# Substitutions in an antibody Fv against a Sphingomonas PilZ domain-containing protein

The target, a PilZ domain-containing protein from Sphingomonas: MSVQPIDAHEQRANLRLTLHAEGRLSEPYAGQHGIELLDISSTGARISTYRRFHTGQTLYLTVDQLRSIKCEVRWSRPGEVGVAFERPLHVAILEHLAAAHRT

The starting Fv, with heavy (HC) and light (LC) chains each numbered sequentially: VH: EVQLVQSGAEVKKPGSSVKVSCKASGYTSNNYSISWVRQAPGQGLEWMGVIAIIFDETNYAQKFQGRVTITADESTSTAYMELSSLRSEDTAVYYCARIDGDGYGVFDYWGQGTLVTVSS VL: NFMLTQPHSVSESPGKTVTISCTRSSGSIDDEPVQWYQQRPGSAPTTVIYENNKRASGVPDRFSGSIDSSSNSASLTISGLKTEDEADYYCQSYDSRTENFVFGGGTKLTVL

Predicted complex (target, then binder):
Amino acid sequence: MSVQPIDAHEQRANLRLTLHAEGRLSEPYAGQHGIELLDISSTGARISTYRRFHTGQTLYLTVDQLRSIKCEVRWSRPGEVGVAFERPLHVAILEHLAAAHRT
Amino acid sequence: EVQLVQSGAEVKKPGSSVKVSCKASGYTSNNYSISWVRQAPGQGLEWMGVIAIIFDETNYAQKFQGRVTITADESTSTAYMELSSLRSEDTAVYYCARIDGDGYGVFDYWGQGTLVTVSS
Amino acid sequence: NFMLTQPHSVSESPGKTVTISCTRSSGSIDDEPVQWYQQRPGSAPTTVIYENNKRASGVPDRFSGSIDSSSNSASLTISGLKTEDEADYYCQSYDSRTENFVFGGGTKLTVL
Repeated sequence: MSVQPIDAHEQRANLRLTLHAEGRLSEPYAGQHGIELLDISSTGARISTYRRFHTGQTLYLTVDQLRSIKCEVRWSRPGEVGVAFERPLHVAILEHLAAAHRT
Repeated sequence: EVQLVQSGAEVKKPGSSVKVSCKASGYTSNNYSISWVRQAPGQGLEWMGVIAIIFDETNYAQKFQGRVTITADESTSTAYMELSSLRSEDTAVYYCARIDGDGYGVFDYWGQGTLVTVSS
Repeated sequence: NFMLTQPHSVSESPGKTVTISCTRSSGSIDDEPVQWYQQRPGSAPTTVIYENNKRASGVPDRFSGSIDSSSNSASLTISGLKTEDEADYYCQSYDSRTENFVFGGGTKLTVL
């Protein structure tokens, strides 16, 4: 993996859990969309979806009946969207997801 | 059964404010939005703004930004739309309408409408 | 916001078929679902078609909706016209960039 050294501290803080978890993405006023969560860290997620979103758009992510997570679209491409969370997730949420979706 | 019941008709003077209520019943969750849409006599539907109940998010059409405030009271299942600095061209029927959080921007239930007449 | 343009009025005889167009001015009609509402005089609008082509509960199957990507438009088609279909019809969509709901200007359908 080729990674820029100047972001090493941020990359450790953004350790990503790879998984395949079903969830939902909500547009605040226009309803929900079924999605698959592909990876997640304390600060963001990569999501499989047919929907295109706009960079900067506010969405709410729901997985495993956890409380909705407010996030902002960082990029969107065919079949995938990357989001950043408004607030870092508690480590307990990542531990839950790792345990629930390990196998 | 889902119902949206609005407050009664109002007659207002220019420069005043009006606050219209929209009480929802028959719901089992707060996963919905309430939108406000007005219709001047003989004219089409004009979207004013929306509140997403579960997320406590609001957004307004640019035309009404600064004059409209949309709020909700979850304990009474009632949304409110307040329009300030009224002018004669604000004379219209004001509707509230529901958007189901699991829908795709469909206004699936409408209130009966509230006539607001602005005259001196 | 993009605009949704509808003809101001359409008319047709009982038993015939009418199509009401709804053309999106910028961006793709495919980006967001299109809804259609019927409004009779003195009444609130009611949903006829949602999510492009799904009929609301109680709506006869002679009402149908469609999307044409090449003309960037949606259409409401009413076959077997009845005098009770005389009403105003509005299309509606959503602009995700501004998070605004957008209505077409409305079409008065007259059944002669």

All structures and outcomes below are model predictions, and none was tested experimentally.

## HC V50->I + LC E99->P

HC V50 in CDR-H2 and LC E99 in CDR-L3 both rested against target Y29. By the model, the double mutant was less likely to bind than the start, which remained the current lead. Both new side chains still reached target Y29, but HC E57 lost contact with target P28. Either the extra methyl group or proline's constrained backbone may have disturbed the fit.

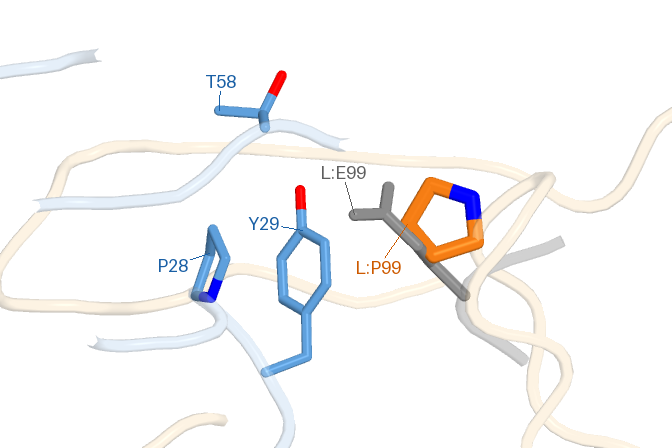
LC E99->P, with the old side chain gray, the new one orange, and target P28, Y29 and T58 blue. In every panel, a dashed line is a polar contact in that particular model; a bond that most other predictions lack is treated as absent in the text.

## HC A52->I + HC G105->I

HC A52 in CDR-H2 lay against target P28 and Y29, while HC G105 in CDR-H3 only grazed target A30. Predicted binding became far less likely, and the pair was dropped. The model could not place this mutant reliably. One or both isoleucines may have been too bulky for the space.

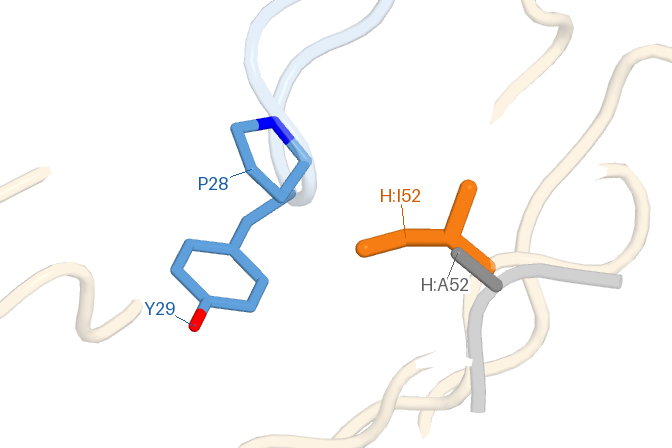
HC A52->I beside target P28 and Y29.

## HC G101->E + LC E32->M

HC G101 in CDR-H3 shared a main-chain hydrogen bond with target Q32. LC E32 in CDR-L1 formed a salt bridge with target R51, close to the like charge of target E27. The model judged this mutant far less likely to bind than the current lead. No trustworthy complex emerged, so removal of the salt bridge could not be separated from the new charge in CDR-H3.

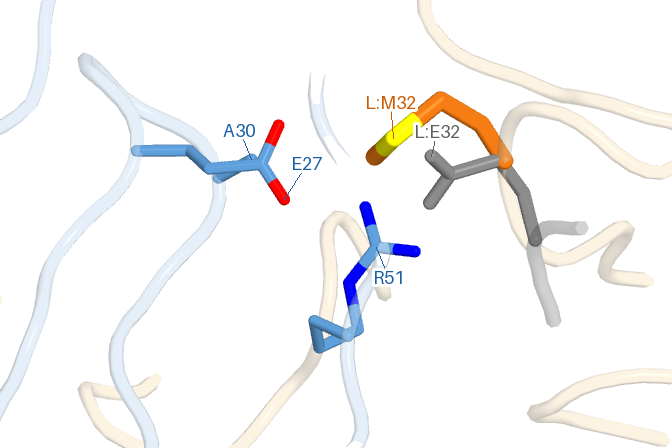
LC E32->M with target E27, A30 and R51.

## HC S33->N + HC G103->I

HC S33 in CDR-H1 brushed target P28 and Y29, and HC G103 in CDR-H3 skimmed target A30, G31 and Q32. This mutant was more likely to bind, by the model, and became the current lead.

HC N33 leaned on target Y29 and hydrogen-bonded to the target backbone at P28 and Y29, whereas HC I103 hardly reached target A30. Neighbouring HC Y104 settled against target E27 and A30, hydrogen-bonding to the glutamate. LC E32 no longer sat near that charge, though LC S96 lost a hydrogen bond to target H54. The new backbone bonds or a stiffer CDR-H3 could each have helped.

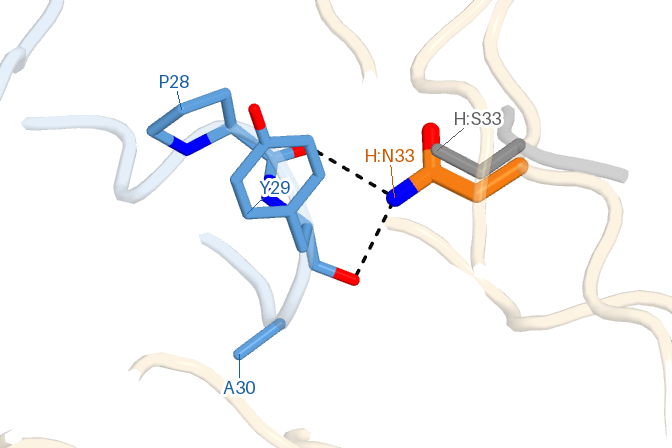
HC S33->N next to target P28, Y29 and A30.

## LC S96->R

In the current lead, LC S96 in CDR-L3 hydrogen-bonded to target H54 through its backbone. Arginine left the modelled likelihood of binding about the same and was not kept. It lay against target R52 but near the positive charge of target R51, so repulsion may have offset the added packing.

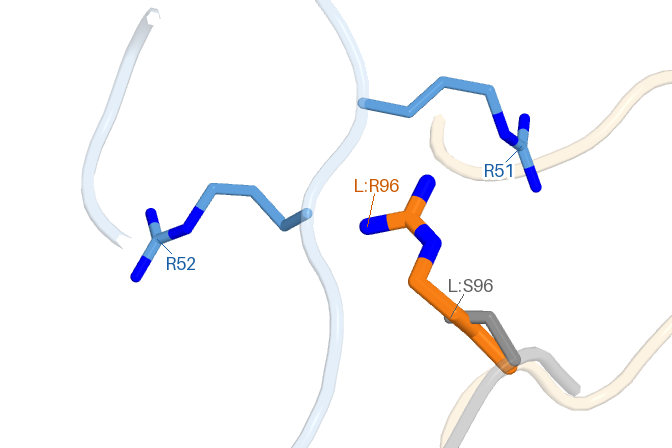
LC S96->R with target R51 and R52.

## LC E32->D + LC R97->K

LC E32 paired with target R51, and the backbone of LC R97 in CDR-L3 hydrogen-bonded to target H54. Together, the substitutions made binding less likely in the model. LC D32 kept the salt bridge, but LC K97 scarcely met target H54. Although hydrogen bonds formed elsewhere, HC E57 lost its salt bridge to target K70, and HC Y104 its bond to the backbone of target G31. Preserving charge apparently did not preserve the wider geometry.

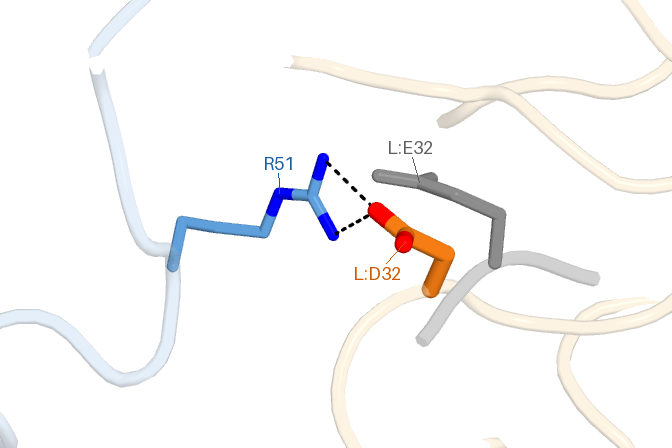
LC E32->D beside target R51.

## LC E99->K

LC E99 touched target Y29, H54 and Q57 in the current lead, hydrogen-bonding to the last. With its charge reversed, the Fv was predicted to be far less likely to bind. Lysine retained only the target Y29 contact. Meanwhile HC A52 and HC E57 came away from target P28, and HC F55 from target S26. Lysine cannot accept a hydrogen bond as glutamate does, and the heavy-chain losses suggested that the whole Fv had shifted.

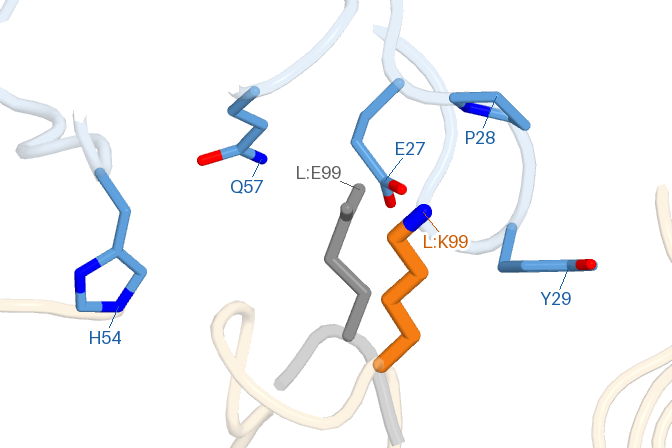
LC E99->K among target E27, P28, Y29, H54 and Q57.

## HC G101->N + HC V106->N

Within CDR-H3, HC G101 bonded main chain to main chain with target Q32, while HC V106 had no consistent partner on the target. The model found the mutant about as likely to bind, so the current lead stood. HC N101 kept the backbone bond, which evidently did not require glycine. Contacts from HC E57 to target P28 and from LC E99 to target Q57 disappeared, suggesting that neither was essential.

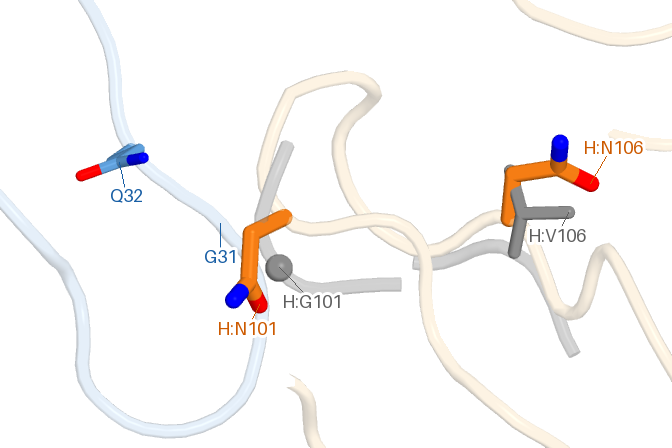
HC G101->N + HC V106->N with target G31 and Q32.

## HC G105->A

HC G105 now shared a backbone hydrogen bond with target A30. Alanine raised the predicted likelihood of binding and was carried forward. That bond persisted and LC S96 regained one to target H54, while HC Y104 lost its bond to target G31 and its packing against target Q32. These exchanges did not clearly explain the gain. Alanine may have steadied the loop while adding little bulk.

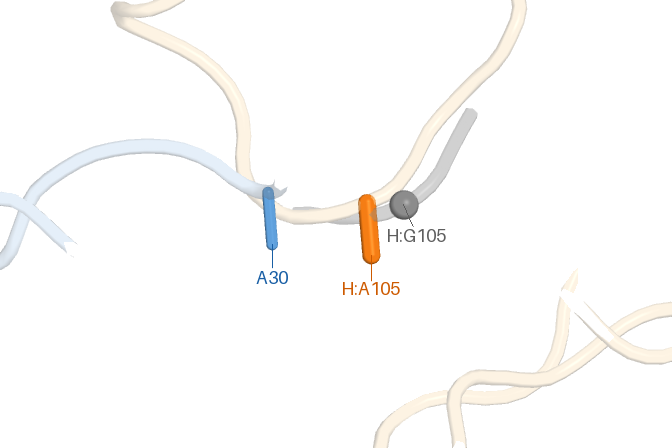
HC G105->A beside target A30.

## HC N33->S

HC N33 contacted target Y29 and hydrogen-bonded to the target backbone at P28 and Y29. Restoring serine made binding neither more nor less likely, by the model, and the current lead kept asparagine. Serine made the same contacts, while HC E57 met target P28 and HC I99 met target A30. Either small polar residue seemed sufficient, hinting that the earlier paired gain owed more to HC G103->I.

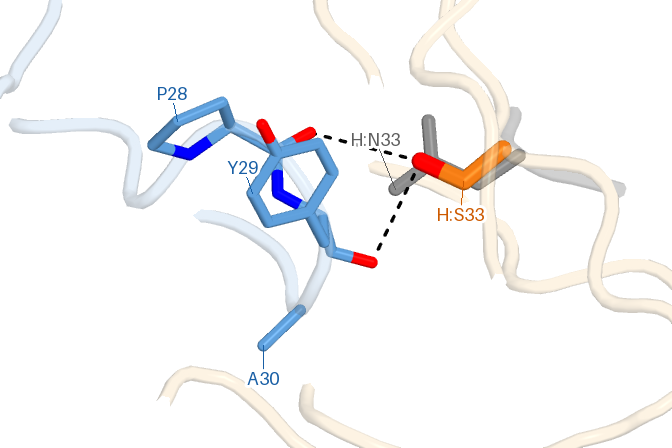
HC N33->S with target P28, Y29 and A30.

## HC V50->Q

HC V50 offered target Y29 a compact hydrophobic surface. The glutamine mutant came out of the model less likely to bind and was set aside. HC Q50 still touched the tyrosine, but LC F101 no longer did. A longer, polar side chain probably upset the packing that both chains supplied around this ring.

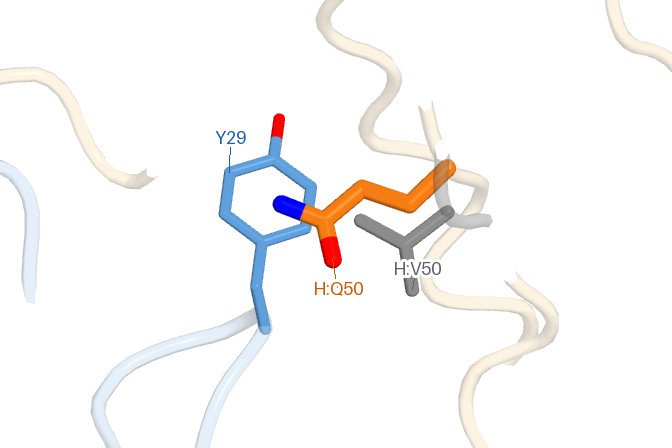
HC V50->Q next to target Y29.

## HC N33->S + HC I53->P

HC N33 held the target backbone at P28 and Y29, whereas HC I53 in CDR-H2 made no lasting target contact. The model rated this mutant more likely to bind, and it became the current lead. HC S33 kept the packing and backbone bond at target Y29, HC E57 regained target P28, and LC F101 reached target A30.

Serine alone had been neutral in the same background, which pointed to the proline. HC P53 had no stable target contact either, so it may have worked by holding CDR-H2 in a suitable shape.

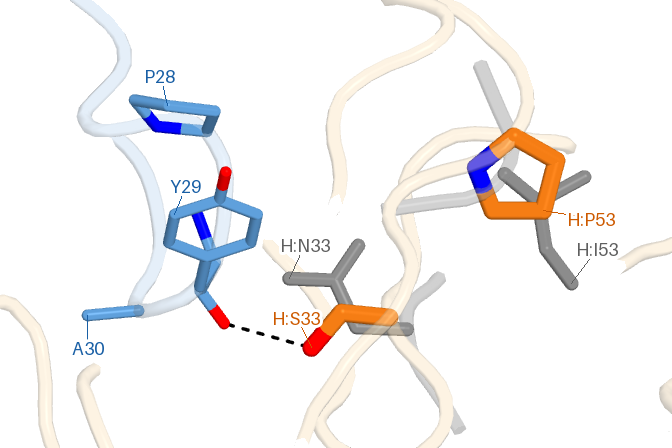
HC N33->S + HC I53->P with target P28, Y29 and A30.

## HC V50->Y + LC Y94->R

HC V50 sat against target Y29, and LC Y94 in CDR-L3 against target A30. Binding was far less likely for this mutant, according to the model. There was no dependable pose to interpret. Crowding around target Y29 was plausible, as was the cost of placing a charge beside the methyl group of target A30.

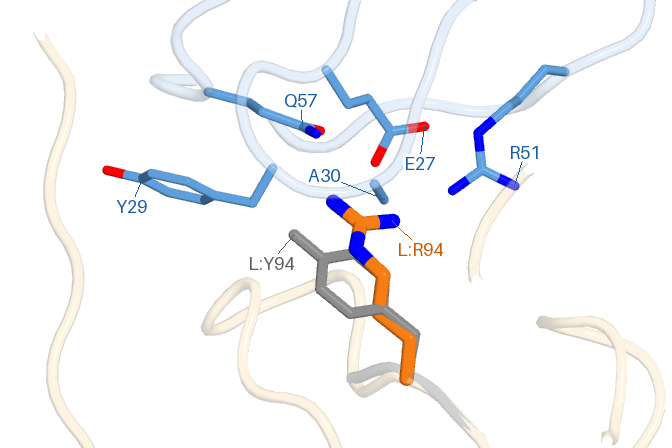
LC Y94->R laid onto the earlier design's pose, with target E27, Y29, A30, R51 and Q57.

## HC E57->D + LC D31->M

HC E57 in CDR-H2 touched target P28, Y29 and Y60, hydrogen-bonded to the last, and formed a salt bridge with target K70. LC D31 in CDR-L1 only brushed target R51. The mutant was modelled as less likely to bind than the current lead. HC D57 kept just the target Y29 contact and the bond to target Y60, while LC M31 remained peripheral. Aspartate's shorter reach was a plausible cause, though the substitutions were not tried separately.

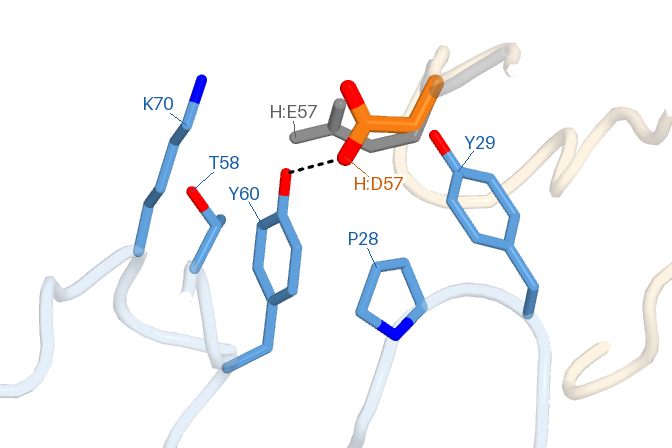
HC E57->D among target P28, Y29, T58, Y60 and K70.

## HC S33->M + HC N59->F

HC S33 and the CDR-H2 residue HC N59 both contacted target Y29, the serine also bonding to its backbone. The predicted likelihood of binding fell sharply, leaving the current lead in place. Both replacements touched the tyrosine, and HC M33 reached target A30, but serine's hydrogen bond was gone. HC A52 also lost target P28 and Y29, as though the added bulk had wedged the surfaces apart.

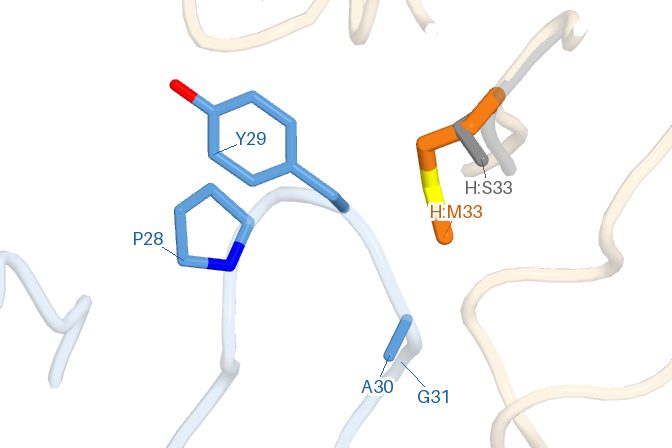
HC S33->M beside target P28, Y29, A30 and G31.

## HC I53->P + HC G103->I + HC G105->A

The best design overall carried these three substitutions, with HC S33 restored. By the model, it was far more likely to bind than the start, and its interface was predicted with confidence.

Its sequence: VH: EVQLVQSGAEVKKPGSSVKVSCKASGYTSNNYSISWVRQAPGQGLEWMGVIAPIFDETNYAQKFQGRVTITADESTSTAYMELSSLRSEDTAVYYCARIDGDIYAVFDYWGQGTLVTVSS VL: NFMLTQPHSVSESPGKTVTISCTRSSGSIDDEPVQWYQQRPGSAPTTVIYENNKRASGVPDRFSGSIDSSSNSASLTISGLKTEDEADYYCQSYDSRTENFVFGGGTKLTVL

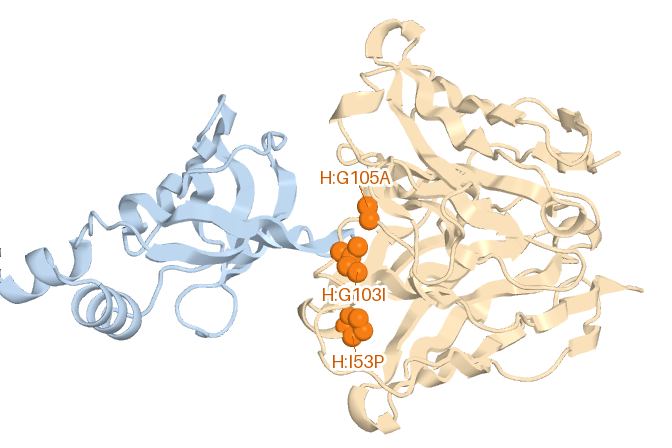
The whole final complex, with the target pale blue, the binder pale orange, and side chains that differ from the start as orange spheres.

## What the predictions favored

The predictions favored a close fit around target P28, Y29 and A30. That meant compact hydrophobic residues at HC V50 and HC A52, a small hydrogen-bonding residue at HC position 33, and support from HC N59 and the aromatic LC Y94 and LC F101. HC F55 extended the packing to target S26 and Y60. Glutamate was retained at HC E57 for target Y60 and K70, at LC E32 for target R51, and at LC E99 beside target Y29.

CDR-H3 supplied backbone bonds to target A30 and Q32, with HC Y104 bonding to target E27 and R51. The retained substitutions added little direct contact and probably shaped the loops instead. The predictions argued against lysine at LC position 99 and glutamine at HC position 50. On the weaker evidence of paired substitutions, they also disfavored shortening HC E57 or LC E32, and adding bulk around target P28 to A30.